Side-chain changes in an antibody Fv directed at the PI3K adaptor-binding domain

The target site on the adaptor-binding domain (ABD) of human phosphatidylinositol 4,5-bisphosphate 3-kinase catalytic subunit alpha poses a mixed chemical problem. Its strands and loops place aliphatic and aromatic side chains near acidic and basic ones, so a binder must cover nonpolar surface without burying polar groups unpaired. All structures and outcomes here are computed predictions of the interface, and none has been tested experimentally.

Target sequence: MPPRILVECLLPNGMIVTLECLREATLITIKHELFKEARKYPLHQLLQDESSYIFVSVTQEAEREEFFDETRRLCDLRLFQPFLKVIEPV

Starting Fv: VH: EVQLVQSGAEVKKPGSSVKVSCKASGYTFTSHFMHWVRQAPGQGLEWIGEIIALIDFVKYNQKFKDRATLTVDKSTSTAYMELSSLRSEDTAVYYCARDSLVTFGGVLDVWGQGTLVTVSS VL: DIQMTQSPSSVSASVGDRVTITCKASQSIRKGLAWYQQKPGKSPKLLIYKASTLQSGVPSRFSDSGSGTDFTLTISSLQPEDFATYFCQQDLRYPYTFGGGTKVEIK

Co-folded model of the target and the binder:
């Protein structure tokens, strides 16, 4: 895995934001950078505070996973591809 | 507005294949999972699989994994479902349906008009 | 696979009646349930998701209750446009599965 990874982030307001992340970045750090980047665009006004959301994705086993533990690192998630979706948890 | 427009009805012989198209408009095609669901006459709904263009990911219902192929064409915002080795039991209306962004997945907020596929000898 | 068992298979009702449809999952799906309405010759239409949330444009006479395995769709006062078939669907586990449907028809 390269030291820096382009991560496609999909937000519930329809925004797609590509972030360049360190492979060791935690989900906390990635979420903060994501919402910081999103604030540059008018559509960010449809979003709640970042604390209202979690990341979800599909894994290398082709299974859906909700990442409630945001201290996990990007390199440890076993993602199918570097893609993270943002949702309000159920 | 948001629309999913499917290809027209097809009549097929057993053993052949069918490929149904689903053209999306009015939203960012690559960022939503597209699902395929079928409904045999007078029957309930059966999930075939899902695909998303953003990461080229596909998941099949195990029942169909050997015969179904889901693809997308990003340049035309079109999803395709191909079903091979057709049998009379495959006679059904085939729907494409868009996944919602507000849930993890599986909530189908926009549906195509359906494509009737009739398999007869 | 998670089996979704829907009952009744049909109900005859009059305009103004309260109609209740039940849906049972073979294992817990938490609140991962959606309801769809389908009229003859038409595509299904999403009514409710997350076992409680009305889709935009859906009248407030539609409501849902339940969590885990047992869910109920209620139409508080049936209207002429509500005669249709209703399906529940779980969206928690692959493969996504639907109930067998409940046809609501004119008495």
């Amino acid at each position: 895995m390269p030291p820096r990874i382009l991560v496609e982030c999909l937000l519930p307001n329809g925004m797609i934001v590509t972030l360049e992340c360190l492979r060791e970045a935690t989900l906390i750090t990635i979420k903060h950078e994501l919402f910081k980047e999103a604030r540059k665009y008018p559509l960010h006004q449809l979003l709640q505070d970042e604390s209202s959301y979690i990341f979800v994705s599909v894994t290398q086993e082709a299974e859906r996973e909700e990442f409630f533990d945001e201290t996990r690192r990007l390199c440890d998630l076993r993602l199918f591809q570097p893609f993270l979706k943002v949702i309000e948890p159920v | 507005e948001v629309q999913l427009v499917q290809s027209g009805a097809e009549v097929k012989k057993p053993g052949s294949s069918v490929k149904v198209s689903c053209k999306a408009s009015g939203y960012t095609f690559t960022s939503h999972f597209m699902h395929w669901v079928r409904q045999a006459p007078g029957q309930g709904l059966e999930w075939i699989g899902e695909i998303i263009a953003l990461i080229d990911f596909v998941k099949y219902n195990q029942k169909f994994k050997d015969r179904a192929t889901l693809t997308v064409d990003k340049s035309t915002s079109t999803a395709y479902m191909e079903l091979s080795s057709l049998r009379s039991e495959d006679t059904a209306v085939y729907y494409c349906a868009r996944d919602s962004l507000v849930t993890f997945g599986g909530v189908l907020d926009v549906w195509g008009q359906g494509t009737l596929v009739t398999v007869s000898s | 696979d998670i089996q979704m068992t829907q009952s009744p298979s049909s109900v005859s009702a009059s305009v103004g009646d309260r109609v209740t449809i039940t849906c049972k999952a073979s294992q817990s799906i938490r609140k991962g349930l959606a309801w769809y309405q389908q009229k003859p010759g038409k595509s299904p239409k999403l009514l409710i998701y997350k076992a409680s949330t009305l889709q935009s444009g859906v009248p407030s006479r539609f409501s849902d209750s339940g969590s885990g395995t047992d869910f109920t769709l209620t139409i508080s006062s049936l209207q002429p446009e509500d005669f249709a078939t209703y399906f529940c669907q779980q969206d928690l586990r692959y493969p996504y599965t639907f109930g067998g449907g409940t046809k609501v028809e004119i008495k």

Numbering is sequential along each chain. Binder residues are marked heavy or light, and all others belong to the target. Each round modifies the parent sequence, the best design so far, and is compared with it.

Round 1 introduces heavy D56V/F57I/L101W, which is predicted to be strongly damaging. In the parent sequence, heavy Phe57 in CDR-H2 lies against Val58, Ala62 and Phe80, heavy Asp56 grazes Phe80 and Gln81, and heavy Leu101 in CDR-H3 covers Leu10 and Pro12. The variant cannot be placed reliably on the target, so its contacts cannot explain the loss.

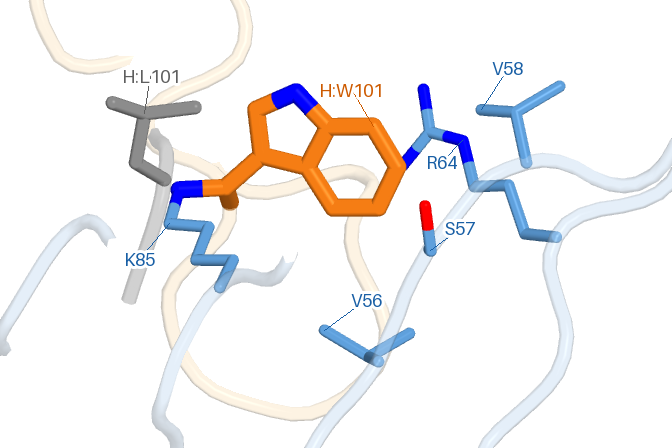
Heavy L101W near target Val56, Ser57, Val58, Arg64 and Lys85, with the parent laid onto the new pose, the old side chain gray, the new one orange and target residues blue. In every panel, a dashed line is a polar contact in that particular model; some don't hold up in repeat predictions, and the text doesn't count them.

In round 2, heavy F57I/V58T/F104R is predicted to be damaging. Heavy Phe104 in CDR-H3 spans Val56, Ser57 and Arg64 through Glu66, and makes a backbone hydrogen bond to Lys85. Arginine gives up most of this for a salt bridge with Glu66 and hydrogen bonds to Arg64. Heavy Ile57 keeps Phe80 and reaches Gln81 but leaves Val58 and Ala62, while heavy position 58 makes no lasting contact. Reduced packing may outweigh the new charge pair, although no change is isolated.

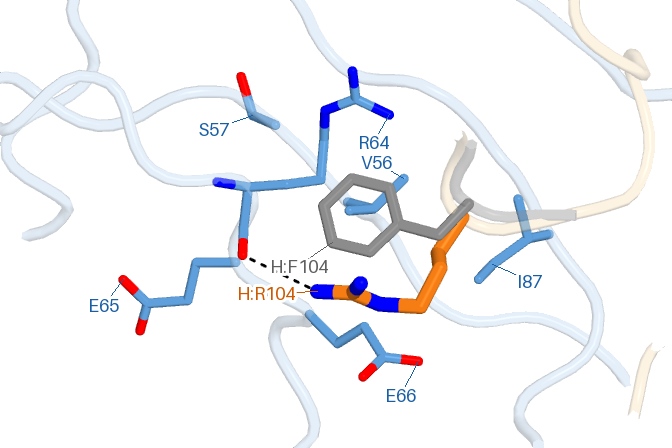
Heavy F104R with target Val56, Ser57, Arg64, Glu65 and Glu66.

Round 3 tests light Y94D, which is predicted to be probably damaging. This CDR-L3 tyrosine rests against Arg64, whereas aspartate brings a negative charge close to Glu63. The hydrogen bond from light Tyr96 to Arg64 also disappears. Repulsion between the two carboxylates is a plausible cause.

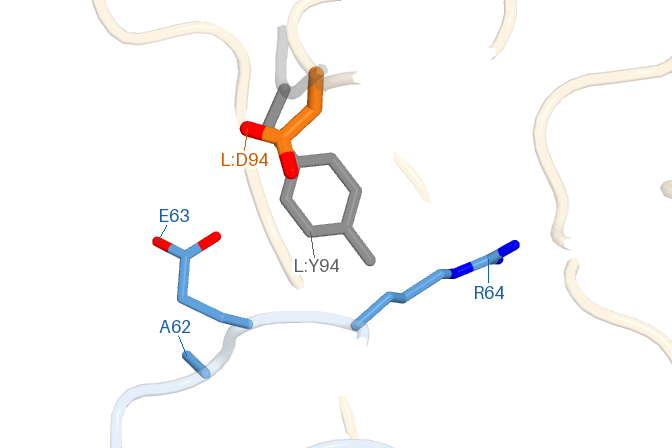
Light Y94D beside target Ala62, Glu63 and Arg64.

Heavy D56L/F57L/F104Y, in round 4, is predicted to be severely damaging. It removes a charge at the edge of the interface, replaces the ring facing Val58 and Phe80, and adds a hydroxyl to the ring over Val56 and Ser57. No dependable binding geometry emerges, which leaves the cause unresolved.

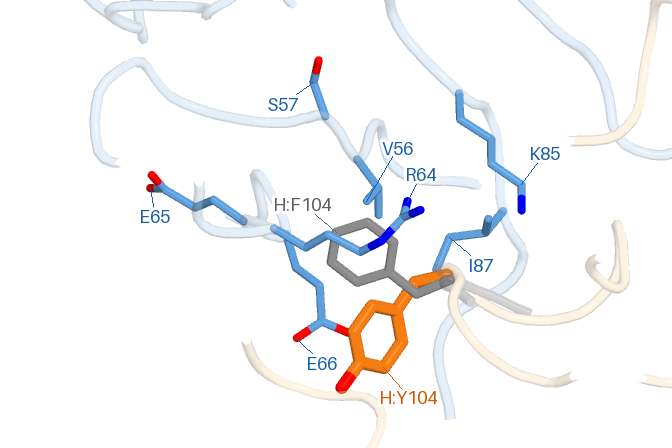
Heavy F104Y with target Val56, Ser57, Arg64, Glu66 and Lys85.

Round 5 combines heavy D56N/F57L/F104R and is predicted to be tolerated, without enough gain to replace the parent sequence. Heavy Arg104 again pairs with Glu66, heavy Leu57 retains Val58 and Phe80, and heavy Asn56 makes no persistent contact. Heavy Phe33 gains packing on Leu10, Phe83 and Lys85, while heavy Lys59 loses its salt bridge to Glu63. These gains and losses may balance, and arginine at heavy position 104 appears acceptable in some contexts.

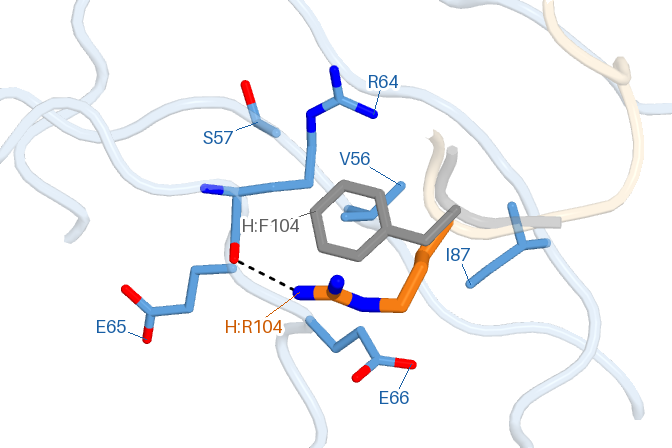
Heavy F104R among target Val56, Ser57, Arg64, Glu66 and Ile87.

In round 6, heavy A53P is predicted to be advantageous. Neither residue at this CDR-H2 position contacts the target steadily, so the effect appears indirect. Heavy Phe33 now meets Phe83 and Lys85 and heavy Ile52 meets Val58, while heavy Ser31 and heavy Leu101 lose packing on Leu10. Proline restricts the backbone and may hold the loop in a suitable shape. The change is carried forward.

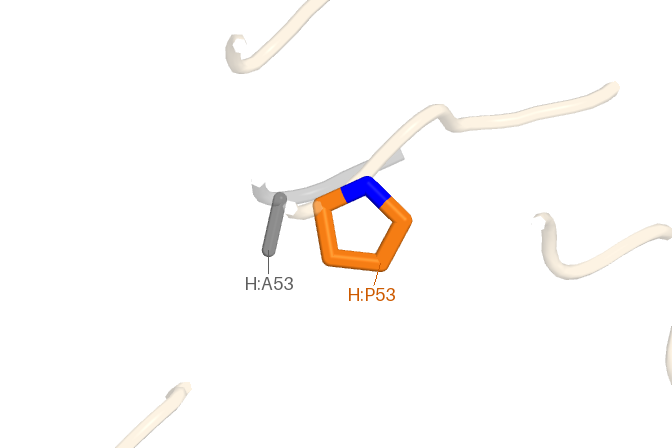
Heavy A53P, with no target residue near enough to be drawn.

Round 7 pairs heavy F33Y/F57L with light R30H, a combination predicted to be strongly damaging. In the parent sequence, heavy Phe33 contacts Phe83 and Lys85, heavy Phe57 contacts Val58, Ala62 and Phe80, and light Arg30 forms a salt bridge with Glu66. Histidine, shorter and mostly neutral, would be unlikely to keep that bridge, but the modelled complex is too uncertain to assign a cause.

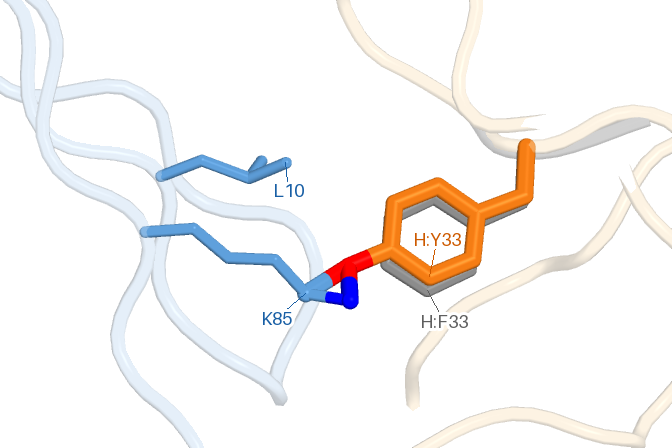
Heavy F33Y near target Leu10 and Lys85, with the parent superimposed on the new pose.

Heavy L101I, in round 8, is predicted to be tolerated. Isoleucine keeps the contacts of leucine with Pro12 and Gly14 and adds Leu10. The isomers offer similar nonpolar bulk, which may explain the neutral result, and the parent sequence keeps leucine.

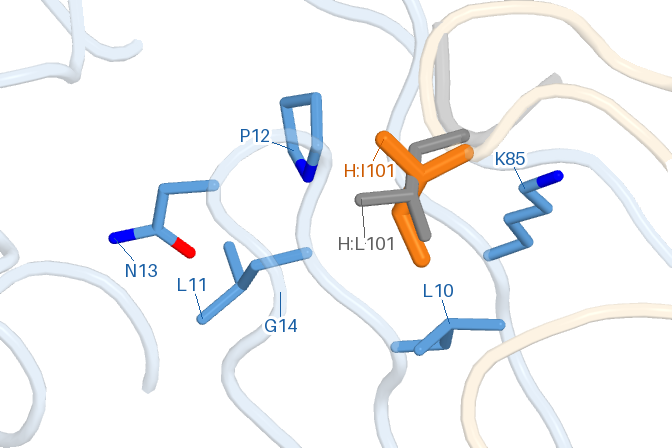
Heavy L101I beside target Leu10, Pro12, Gly14 and Lys85.

Round 9 introduces heavy S31M/D99E with light K31N and is predicted to be advantageous. Heavy Ser31 in CDR-H1 only brushes the target, whereas methionine extends across Leu10, Gly14, Met15 and Ile16. Heavy Glu99, one methylene longer than aspartate, reaches Arg64 to form a new salt bridge. Heavy Glu50 also pairs with that arginine, while light Asp91 loses its backbone hydrogen bond to it. Light position 31 remains marginal beside Val90. Better nonpolar coverage and charge pairing could both contribute, and all three changes enter the parent sequence.

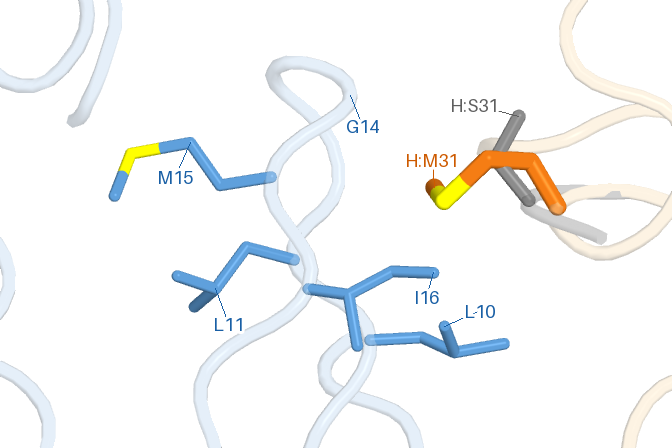
Heavy S31M with target Leu10, Gly14, Met15 and Ile16.

In round 10, heavy F57L/L101Y with light Y94Q is predicted to be advantageous. Where heavy Leu101 packs only against Pro12, tyrosine lies along Leu10, Leu11, Pro12, Lys85 and Val86. It keeps the backbone hydrogen bond to Lys85 and adds bonds to the main chain of Leu10 and Val86. The other changes reduce contact: heavy Leu57 keeps only Phe80, and light Gln94 largely withdraws from Glu63 and Arg64. Heavy Tyr101, with a nonpolar ring and a polar tip, is thus the likeliest contributor, though it is not tested alone. All three changes are retained.

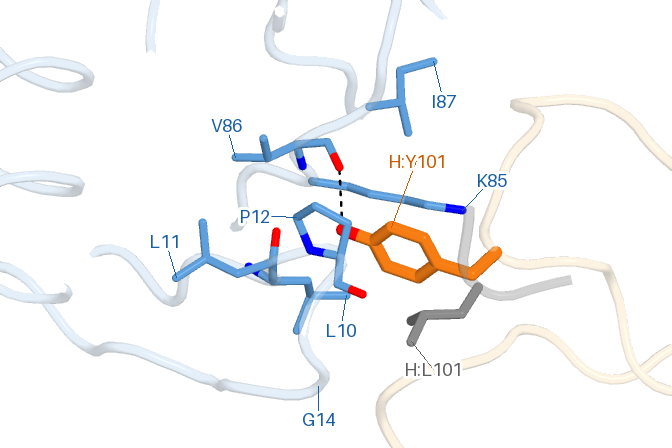
Heavy L101Y among target Leu10, Leu11, Pro12, Lys85 and Val86.

Round 11 tests heavy L54I, which is predicted to be tolerated. Both side chains sit against Glu8, Leu10 and Phe83, suggesting that this CDR-H2 position accepts either branching pattern. The parent sequence is unchanged.

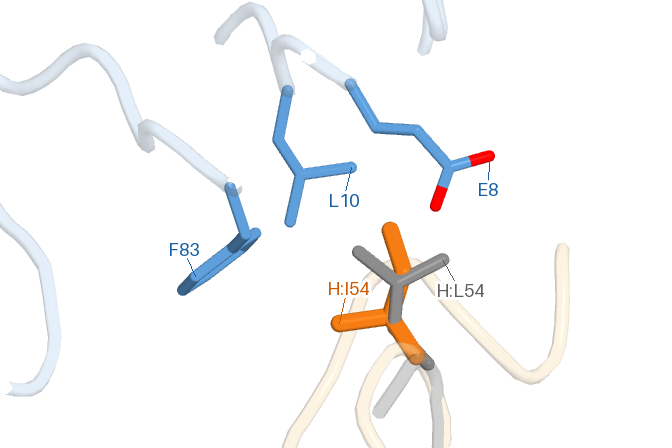
Heavy L54I with target Glu8, Leu10 and Phe83.

Heavy G105W, in round 12, is predicted to be damaging. The CDR-H3 glycine makes a backbone hydrogen bond to Arg64, whereas tryptophan leans on Glu66 and heavy Phe104 bonds to Arg64 instead. Heavy Tyr101 loses packing on Leu10 and Val86, and light Lys50 leaves Val90. The bulky indole probably shifts the loop at the expense of its neighbors.

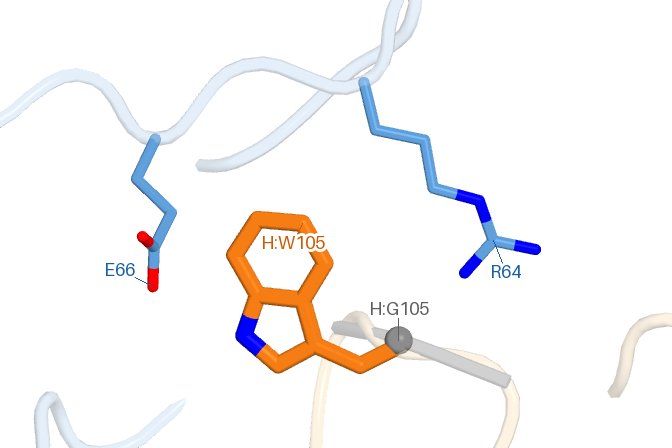
Heavy G105W beside target Arg64 and Glu66.

Round 13 introduces heavy I55W/L57R/K59W and is predicted to be severely damaging. Heavy Trp55 gains Glu8 and Pro82 but loses Phe80 and the backbone hydrogen bond to Gln81. Heavy Arg57 brings a charge against Phe80 and Gln81, and heavy Trp59 trades the hydrogen bond to Ala62 for packing on Val58 and Phe80. Heavy Tyr101 also loses packing on Leu10, Leu11 and Val86, so the added bulk in CDR-H2 may disturb the wider interface.

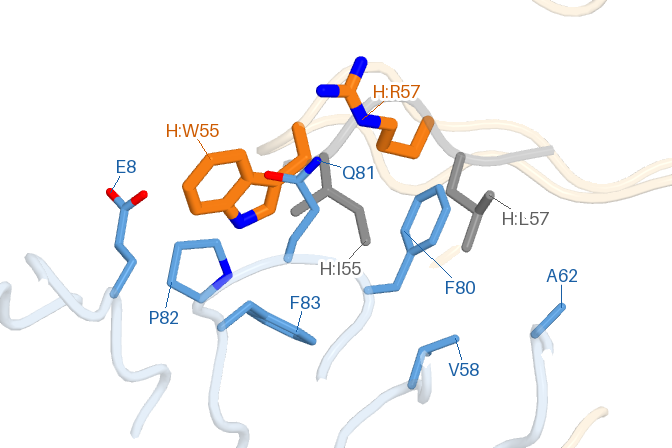
Heavy I55W/L57R with target Glu8, Val58, Phe80, Gln81, Pro82 and Phe83.

In round 14, heavy I55L/Y101V with light D91F is predicted to be damaging. Heavy Val101 reaches only Leu10 and Pro12 and makes none of the hydrogen bonds of tyrosine. Heavy Leu55 exchanges Phe83 for Val58 and loses the bond to Gln81, while light Phe91, replacing a residue without steady contact, merely grazes Val90. The result fits an important role for heavy Tyr101, although the other changes may share the cost.

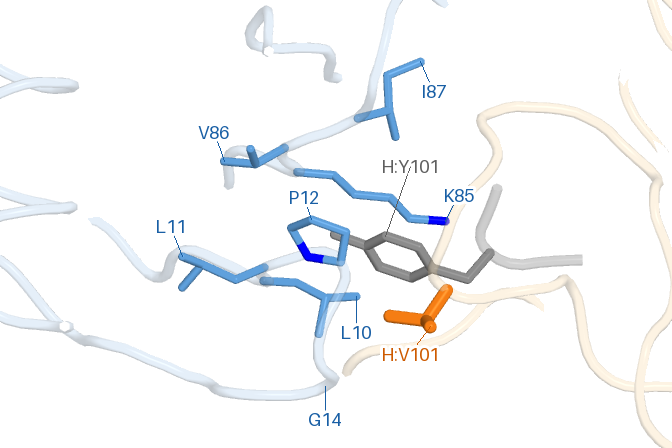
Heavy Y101V near target Leu10, Leu11, Pro12, Lys85 and Val86.

The best design is that of round 10, carrying heavy S31M/A53P/F57L/D99E/L101Y and light K31N/Y94Q. Its interface is modelled with confidence and is predicted to be far better than that of the starting Fv.

Final Fv: VH: EVQLVQSGAEVKKPGSSVKVSCKASGYTFTMHFMHWVRQAPGQGLEWIGEIIPLIDLVKYNQKFKDRATLTVDKSTSTAYMELSSLRSEDTAVYYCARESYVTFGGVLDVWGQGTLVTVSS VL: DIQMTQSPSSVSASVGDRVTITCKASQSIRNGLAWYQQKPGKSPKLLIYKASTLQSGVPSRFSDSGSGTDFTLTISSLQPEDFATYFCQQDLRQPYTFGGGTKVEIK

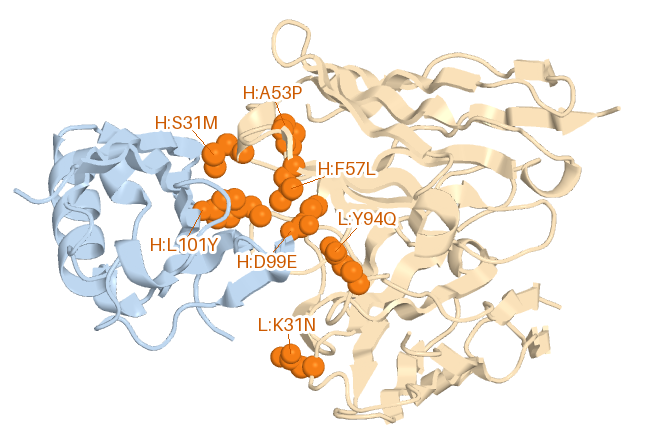
The final complex, with the target pale blue, the binder pale orange and side chains that differ from the start shown as orange spheres.

The predictions favor an interface carried mainly by the heavy chain. In CDR-H3, they favor tyrosine at heavy position 101 to link the backbones of Leu10 and Val86, phenylalanine at heavy 104 over Val56 and Ser57, and glycine at heavy 105. Arg64 is met by acidic partners, heavy Glu50 and heavy Glu99, and by a hydrogen bond from light Tyr96. The surface around Leu10 and Ile16 appears to suit a flexible nonpolar residue such as heavy Met31. Phe80 and Phe83 suit medium-sized aliphatic residues at heavy 54, 55 and 57, supported by heavy Phe33 and by proline at heavy 53, with heavy Lys59 bonding to Ala62. The predictions disfavor tryptophan at heavy 105, several large side chains introduced together into CDR-H2, combinations that remove heavy Tyr101 and, less certainly, an acidic residue at light 94 next to Glu63.